Side chains at the interface of a nanobody and an SH3b protein

Our target is an SH3b domain-containing protein from Hyphomicrobiales, possibly just one domain of it. The site is a patch of strands and adjoining loops, with aromatic, aliphatic and charged side chains beside exposed backbone.

The target sequence: MVKWVYLSPGLPLEIFAEYGNWRKVRDQDGTVGWMYHGLLSGRRTGAIAPWKEGYVPMRDHASSIAPVAARLQTGLVVRLRSCSGTWCRVSGKNGGWSGYVRQQDIWGVYPGEVLP

The starting nanobody: QVQLQESGGGLVQPGGSLRLSCAASGFTFGDHYMSWVRQAPGEGREWVSDISWSGSDIFYADSVKGRFTIARDNVKNTLYLLMDSLKSDDTAVYYCAREDETRSGGVLRTDYHWGQGTQVTVSS

Co-folded model of the target and the binder:
């Protein structure tokens, strides 16, 4: 059984199989492995556009014409507070900031997925 | 003292063109994202376009894509908005805005310093 462990807590993983207390997971680079369920968080996170370089705007409300509240470096891991199918409300790990990012710019949420 | 001075607004017929300029002084212009923001009477502010410090990353609102071009000249410390194929819906006060960024790891937290605005009126 191939096994790997989260070295940085909160990294987004796609769970696509399970067997007993183990979950088969895929990271943003396509690397696959089995992980003990106790090492996984139910907290939804995402990575900002890991296929791009530079920065992605985080807006203060869910509109492409809204003010930019911050610009997030690509690859940054954020918490997903909610997703509408087109926009996700994201925040930092410690909750010091929050805002809206286009869902298409996030790895860790399926296209059109709603997270209430 | 940070100053942003817009110019180039005026009255223009539909289908016409205008070039807005924003002269910047009192700060290192090339270190900031810059934005054009417009506000029509009775409306909220609309972020029309922004441009990264080097000019390599540009955003346009859907309503202006293909008609407006943002540019910056970091030697002359000037931001531009070239507006073509103007419509009555483009009537607004246009503001130049500097993003005041505080860097913290992979996050550029953003606040704004505003110019005084320049009026654009599209009317036959």
């Amino acid at each position: 059984m191939v096994k790997w462990v989260y070295l940085s807590p909160g990294l987004p993983l796609e769970i696509f199989a399970e067997y007993g207390n183990w979950r088969k997971v895929r990271d943003q680079d396509g690397t696959v492995g089995w992980m003990y369920h106790g090492l996984l968080s139910g907290r939804r996170t995402g990575a900002i556009a890991p296929w791009k370089e530079g920065y992605v705007p985080m807006r203060d409300h869910a509109s492409s014409i809204a003010p930019v509240a911050a610009r997030l470096q690509t690859g940054l891991v954020v918490r997903l507070r909610s997703c509408s199918g087109t926009w996700c409300r994201v925040s930092g790990k410690n909750g010091g900031w929050s805002g809206y990012v286009r869902q298409q710019d996030i790895w860790g949420v399926y296209p059109g997925e709603v997270l209430p | 003292q940070v100053q942003l001075q817009e110019s180039g607004g005026g009255l223009v017929q539909p289908g016409g063109s205008l070039r807005l300029s924003c002269a910047a002084s009192g700060f290192t212009f090339g270190d900031h994202y810059m934005s054009w923001v417009r506000q029509a009477p009775g409306e909220g502010r609309e972020w029309v376009s922004d441009i990264s410090w080097s000019g390599s990353d540009i955003f346009y609102a859907d309503s202006v894509k293909g008609r407006f071009t943002i540019a910056r000249d970091n030697v002359k410390n000037t931001l531009y908005l070239l507006m073509d194929s103007l419509k009555s819906d483009d009537t607004a006060v246009y503001y130049c805005a500097r993003e005041d960024e505080t860097r913290s790891g992979g996050v550029l937290r953003t606040d704004y310093h505003w110019g005084q605005g320049t009026q654009v009126t599209v009317s036959s």

Every structure and effect I describe comes from a model, and none has been checked at the bench. Numbering runs sequentially along each chain rather than by an antibody convention.

At the start, the binder's CDR3 makes backbone hydrogen bonds with target A69, R71 and Q73. CDR2 reaches target Y55, CDR1 meets the same R71, and the framework rests against target I65. Each step makes one mutation in the best binder so far, which I call the incumbent, and is judged against it.

1. We begin in CDR3 with R109->I, which is predicted to strengthen binding and gives us a new incumbent. Arginine and isoleucine both only graze target A69 and A70, so the contacts don't explain the gain. Perhaps a beta-branched residue favors the extended backbone that this stretch presents to the target.

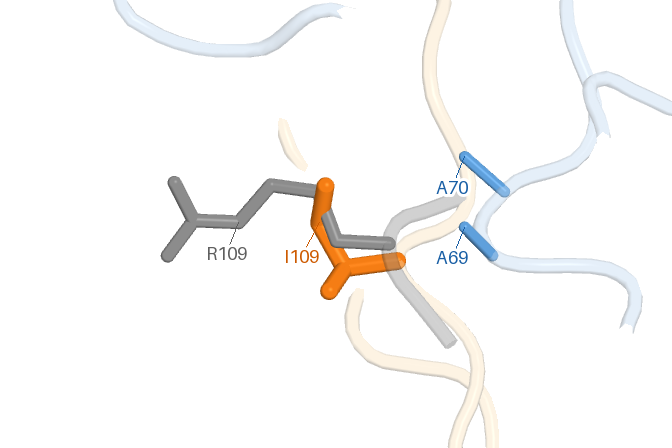
R109->I beside target A69 and A70, with the old side chain in gray, the new one in orange and target residues in blue. The close-ups each come from a single predicted structure, whose polar contacts are dashed; a bond that most other predictions lack is treated as absent in the text.

2. Also in CDR3, R103->W is predicted to weaken binding greatly. The arginine hydrogen-bonds to target Y55, whereas the tryptophan variant cannot be placed reliably on the target. A rigid ring system probably cannot stand in for a flexible chain with a polar tip. We keep R103.

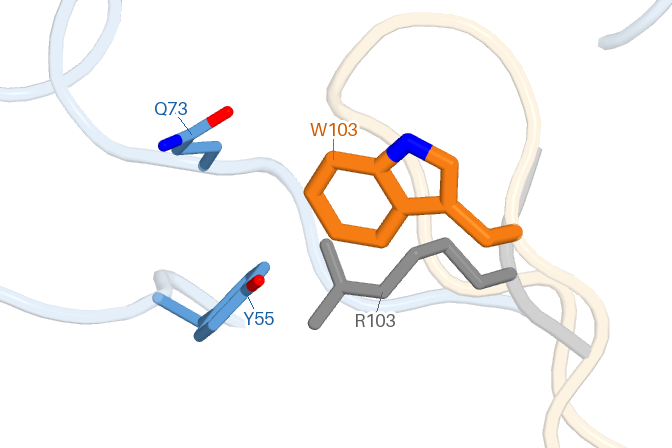
R103->W, with target Y55 and Q73.

3. With F59->S in CDR2, predicted binding is weaker. Phenylalanine lies against target R59 and S64, while serine makes no lasting contact. Binder W47 trades target A66 and P67 for R59, and binder I109 picks up target W97, but these shifts apparently fail to replace the ring. F59 stays.

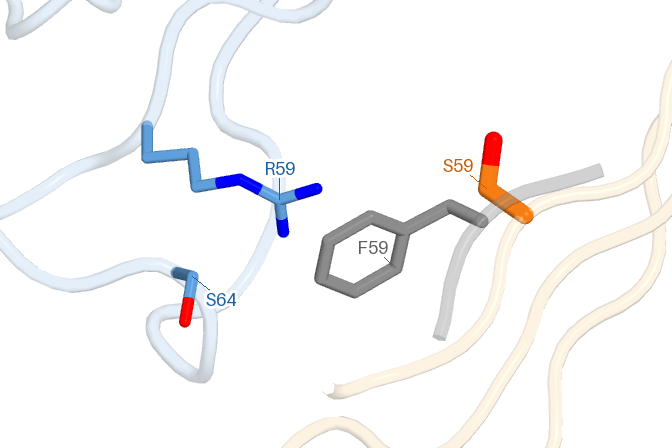
F59->S, with target R59 and S64.

4. The CDR3 variant Y112->W is expected to be a far weaker binder. Tyrosine hydrogen-bonds to the backbone of target V68, and with tryptophan no convincing complex emerges. The mutation both removes a hydroxyl and enlarges the ring, so either could be responsible. The incumbent stands.

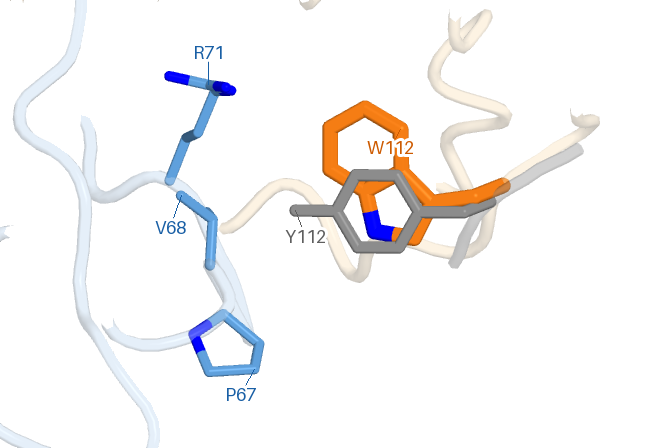
Y112->W near target P67, V68 and R71.

5. Back at position 109, I109->E is predicted to diminish binding sharply. Isoleucine only skims target A69 and A70, yet glutamate leaves the binding arrangement uncertain. Lost side-chain contacts hardly account for that. A negative charge may be poorly tolerated here, perhaps because target D60 is nearby. We retain isoleucine.

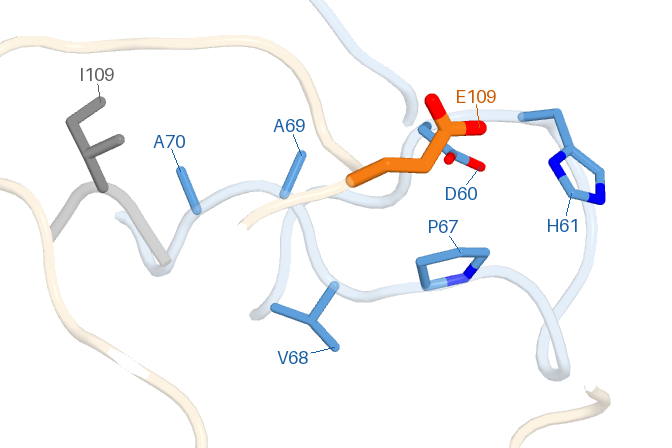
I109->E laid onto the earlier design's pose, with target D60, H61 and P67 through A70.

6. Moving to CDR1, Y33->N makes predicted binding much weaker. The tyrosine rests against target R71, and the asparagine variant has no dependable placement. An aromatic ring offers arginine a broad surface, which a short amide probably cannot supply. Y33 remains.

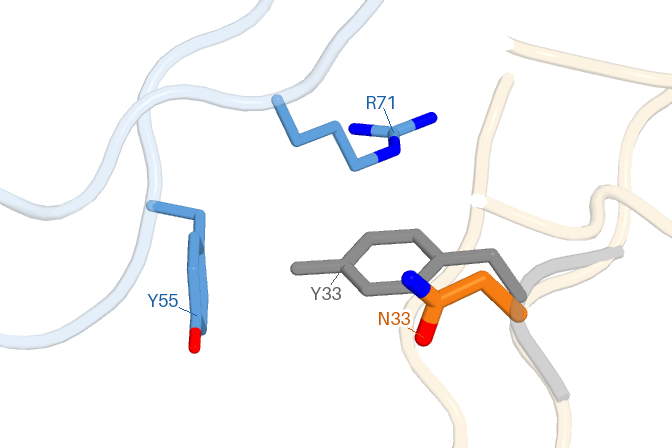
Y33->N superimposed on the earlier design's pose, with target Y55 and R71.

7. In CDR2, D57->E is predicted to weaken binding. Aspartate brushes target Y55, and the longer glutamate brushes target E53 as well. Elsewhere, binder D50 gains a salt bridge to target R59 and binder E99 settles against target R71. Bringing a carboxylate toward E53 may cost more than those contacts return, and the mutation is dropped.

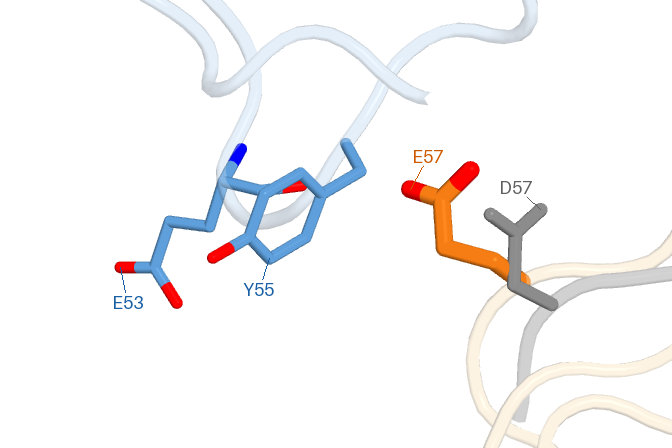
D57->E, with target E53 and Y55.

8. Y112->F in CDR3 is expected to give a weaker binder. The hydrogen bond to the backbone of target V68 gives way to a glancing contact, although binder E99 gains packing against target R71. Since only the hydroxyl is removed, we can infer that its bond is useful. Tyrosine stays.

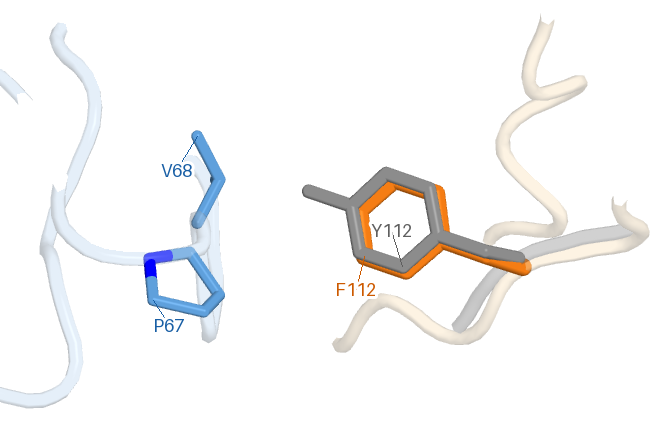
Y112->F beside target P67 and V68.

9. D57->Q in CDR2 is predicted to boost binding, and it joins I109 in the incumbent. Where aspartate hardly reaches target Y55, glutamine hydrogen-bonds to the backbone of target E53 and Y55 and lies against G54. Binder D62, in the framework, also gains a backbone hydrogen bond to target S64 and a salt bridge with target R102. Glutamine has glutamate's length but is neutral and can donate hydrogen bonds, which plausibly suits this acidic loop.

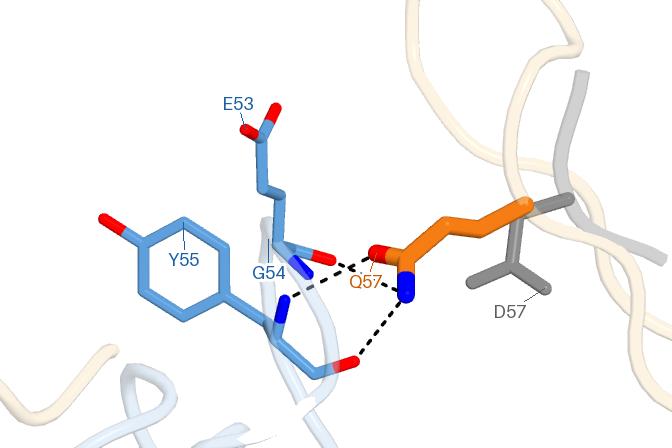
D57->Q, with target E53, G54 and Y55.

10. After Y33->W in CDR1, predicted binding is about the same. Tryptophan preserves the contact with target R71 and adds target Y55. Other contacts shuffle: binder W47 exchanges target P67 for R59, binder D62 leans on target S64, and binder Q57 gains packing against Y55 but loses its bond to target E53. These changes seem to cancel, so the incumbent keeps tyrosine.

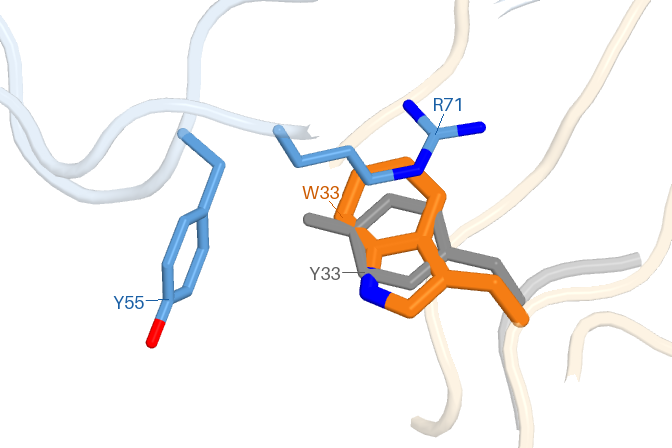
Y33->W, with target Y55 and R71.

11. L108->Q in CDR3 is predicted to weaken binding severely. Leucine nestles against target Y55 and R71 while its backbone hydrogen-bonds to that of R71. With glutamine, the model finds no trustworthy fit. A polar amide is probably a poor substitute for hydrocarbon against these side chains, and we keep leucine.

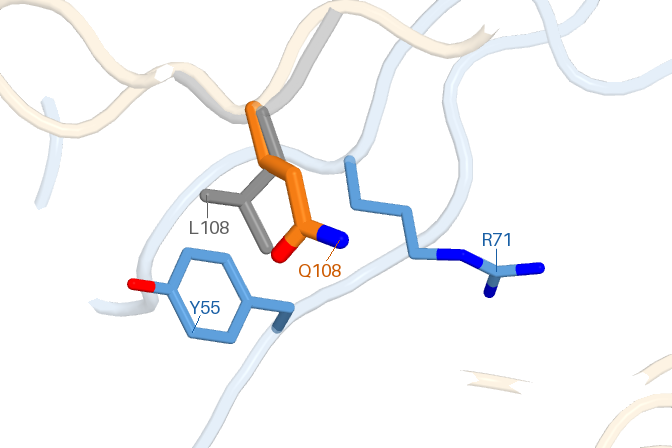
L108->Q, with target Y55 and R71.

12. Predicted binding is far weaker with R103->I in CDR3. Isoleucine's side chain cannot make arginine's hydrogen bond to target Y55, and the complex becomes uncertain. Taken with the tryptophan result, this suggests that the position needs arginine's reach, polar tip or charge. The incumbent is unchanged.

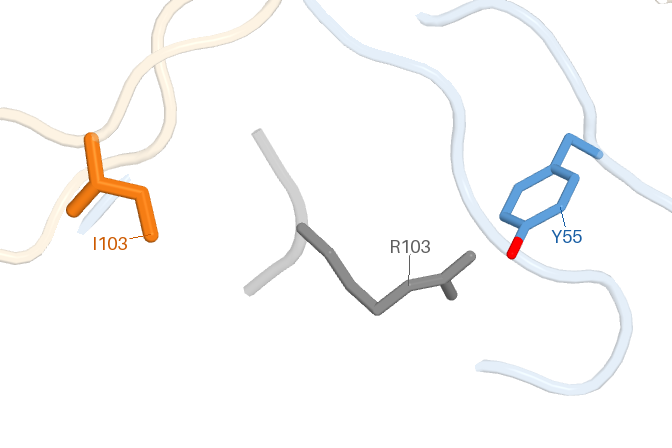
R103->I laid onto the earlier design's pose, with target Y55.

13. The CDR3 variant L108->I is expected to be a much weaker binder. Leucine's fit against target Y55 and R71 is replaced by no well-defined arrangement. The two residues are isomers, so being hydrophobic is apparently not enough; branching closer to the backbone may spoil the shape. L108 stays.

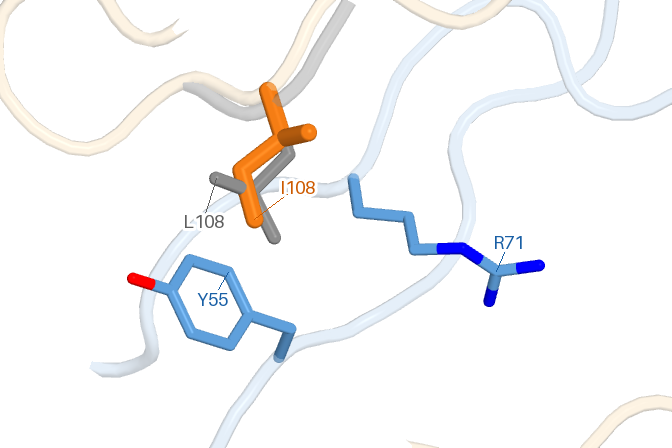
L108->I beside target Y55 and R71.

14. E101->H, again in CDR3, is predicted to strengthen binding and is carried forward. Glutamate forms a salt bridge with target R71, while histidine makes only faint contact with it, so the contacts alone don't explain the result. Binder D50 and E99 already pair with that arginine, and removing another acid may relieve crowding among negative charges.

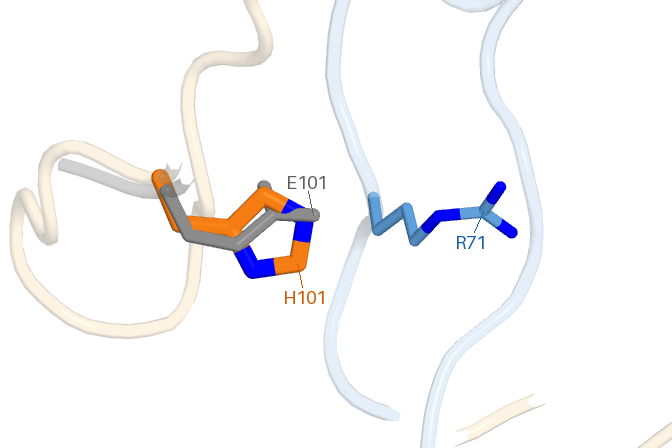
E101->H, with target R71.

15. L108->W in CDR3 is predicted to diminish binding greatly. Leucine sits against target Y55 and R71, but the tryptophan variant cannot be positioned with any assurance. Its rings may simply be too large. Changing polarity, branching or bulk is costly here, which points to a close fit for the leucine we retain.

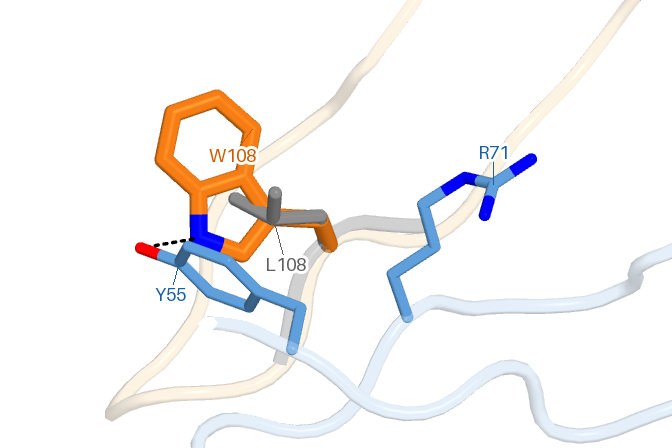
L108->W near target Y55 and R71.

16. The CDR2 reversal Q57->D leaves predicted binding essentially unchanged. Glutamine's hydrogen bonds to the backbone of target E53 and Y55 disappear, and aspartate holds no persistent contact. The contacts don't explain why this fails to mirror step 9. The binder now carries H101, so glutamine's advantage may depend on context, or be less certain than it first looks. Q57 stays.

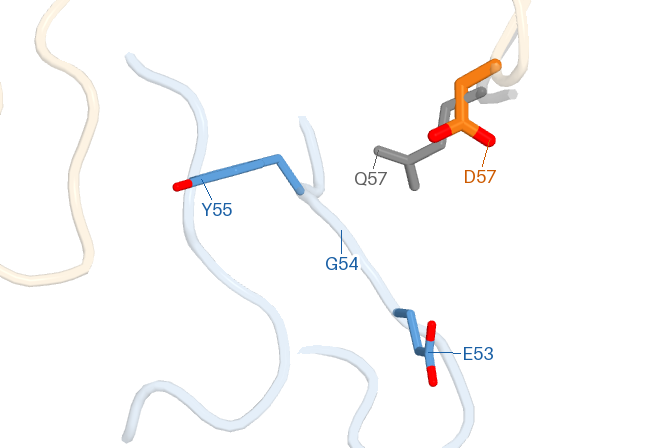
Q57->D, with target E53, G54 and Y55.

17. With Y33->A in CDR1, we expect a far weaker binder. Alanine loses tyrosine's contact with target R71 and finds no stable replacement, and binder W53 also loses its contact with target Y55. The ring may therefore both cover the arginine and support CDR2. We keep Y33.

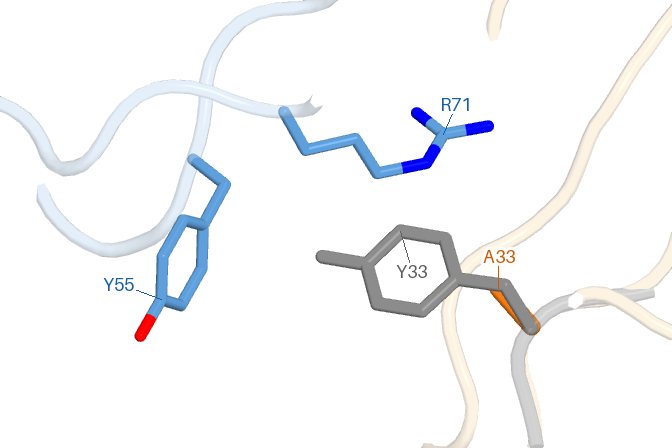
Y33->A, with target Y55 and R71.

18. Q57->N in CDR2 is predicted to make little difference to binding. The shorter amide only grazes target E53, giving up the bonds to the backbone of E53 and Y55. Binder F59 moves from target P57 to R59 and S64, and binder D62 loses its hydrogen bond to target S64. Glutamine's bonds again look dispensable in this background, and the incumbent stands.

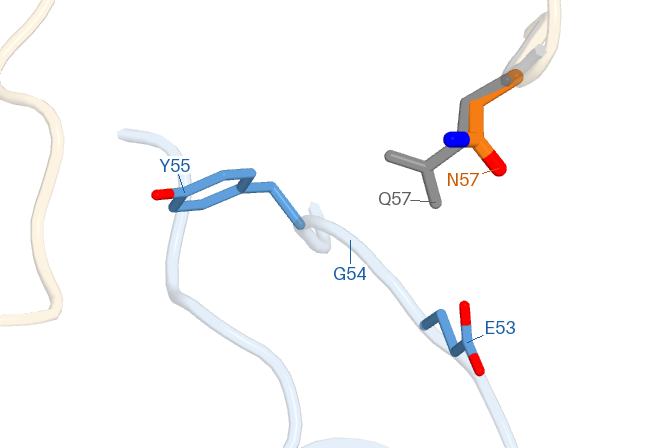
Q57->N, with target E53, G54 and Y55.

The best design of the series is the incumbent from step 14, carrying R109->I, D57->Q and E101->H. It is expected to be a much stronger binder than the start, and its interface is modelled with confidence.

Its sequence: QVQLQESGGGLVQPGGSLRLSCAASGFTFGDHYMSWVRQAPGEGREWVSDISWSGSQIFYADSVKGRFTIARDNVKNTLYLLMDSLKSDDTAVYYCAREDHTRSGGVLITDYHWGQGTQVTVSS

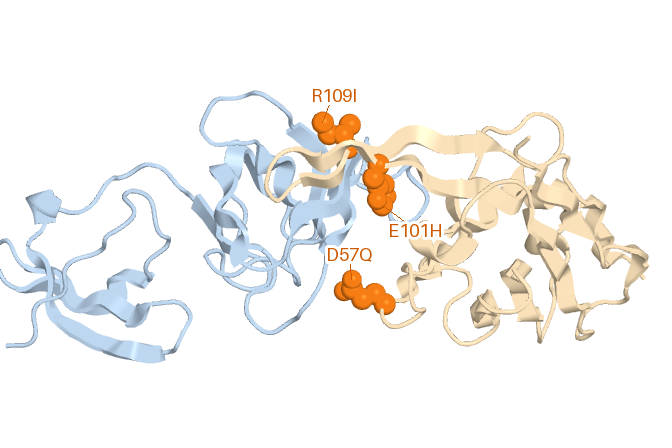
The whole final complex, with the target in pale blue, the binder in pale orange and the side chains that differ from the start as orange spheres.

So what does this target want? The predictions favor a binder that pairs its CDR3 backbone with the target strand from A69 to Q73 and surrounds target Y55 and R71. On the binder, that means leucine at 108, arginine at 103 and an aromatic ring at 33, either tyrosine or tryptophan. They also favor tyrosine at 112, for its hydroxyl, and phenylalanine over serine at 59. Binder D50 and E99 supply salt bridges to R71, and E46 and W47 hold target I65, though no step varies them.

At the binder's more lightly engaged positions, the predictions prefer isoleucine at 109 and histidine over glutamate at 101. Glutamine suits 57, although asparagine and aspartate do about as well once H101 is present. They argue against glutamate at any of these positions, against small residues at 33, and against assuming that a similar side chain can replace L108 or Y112.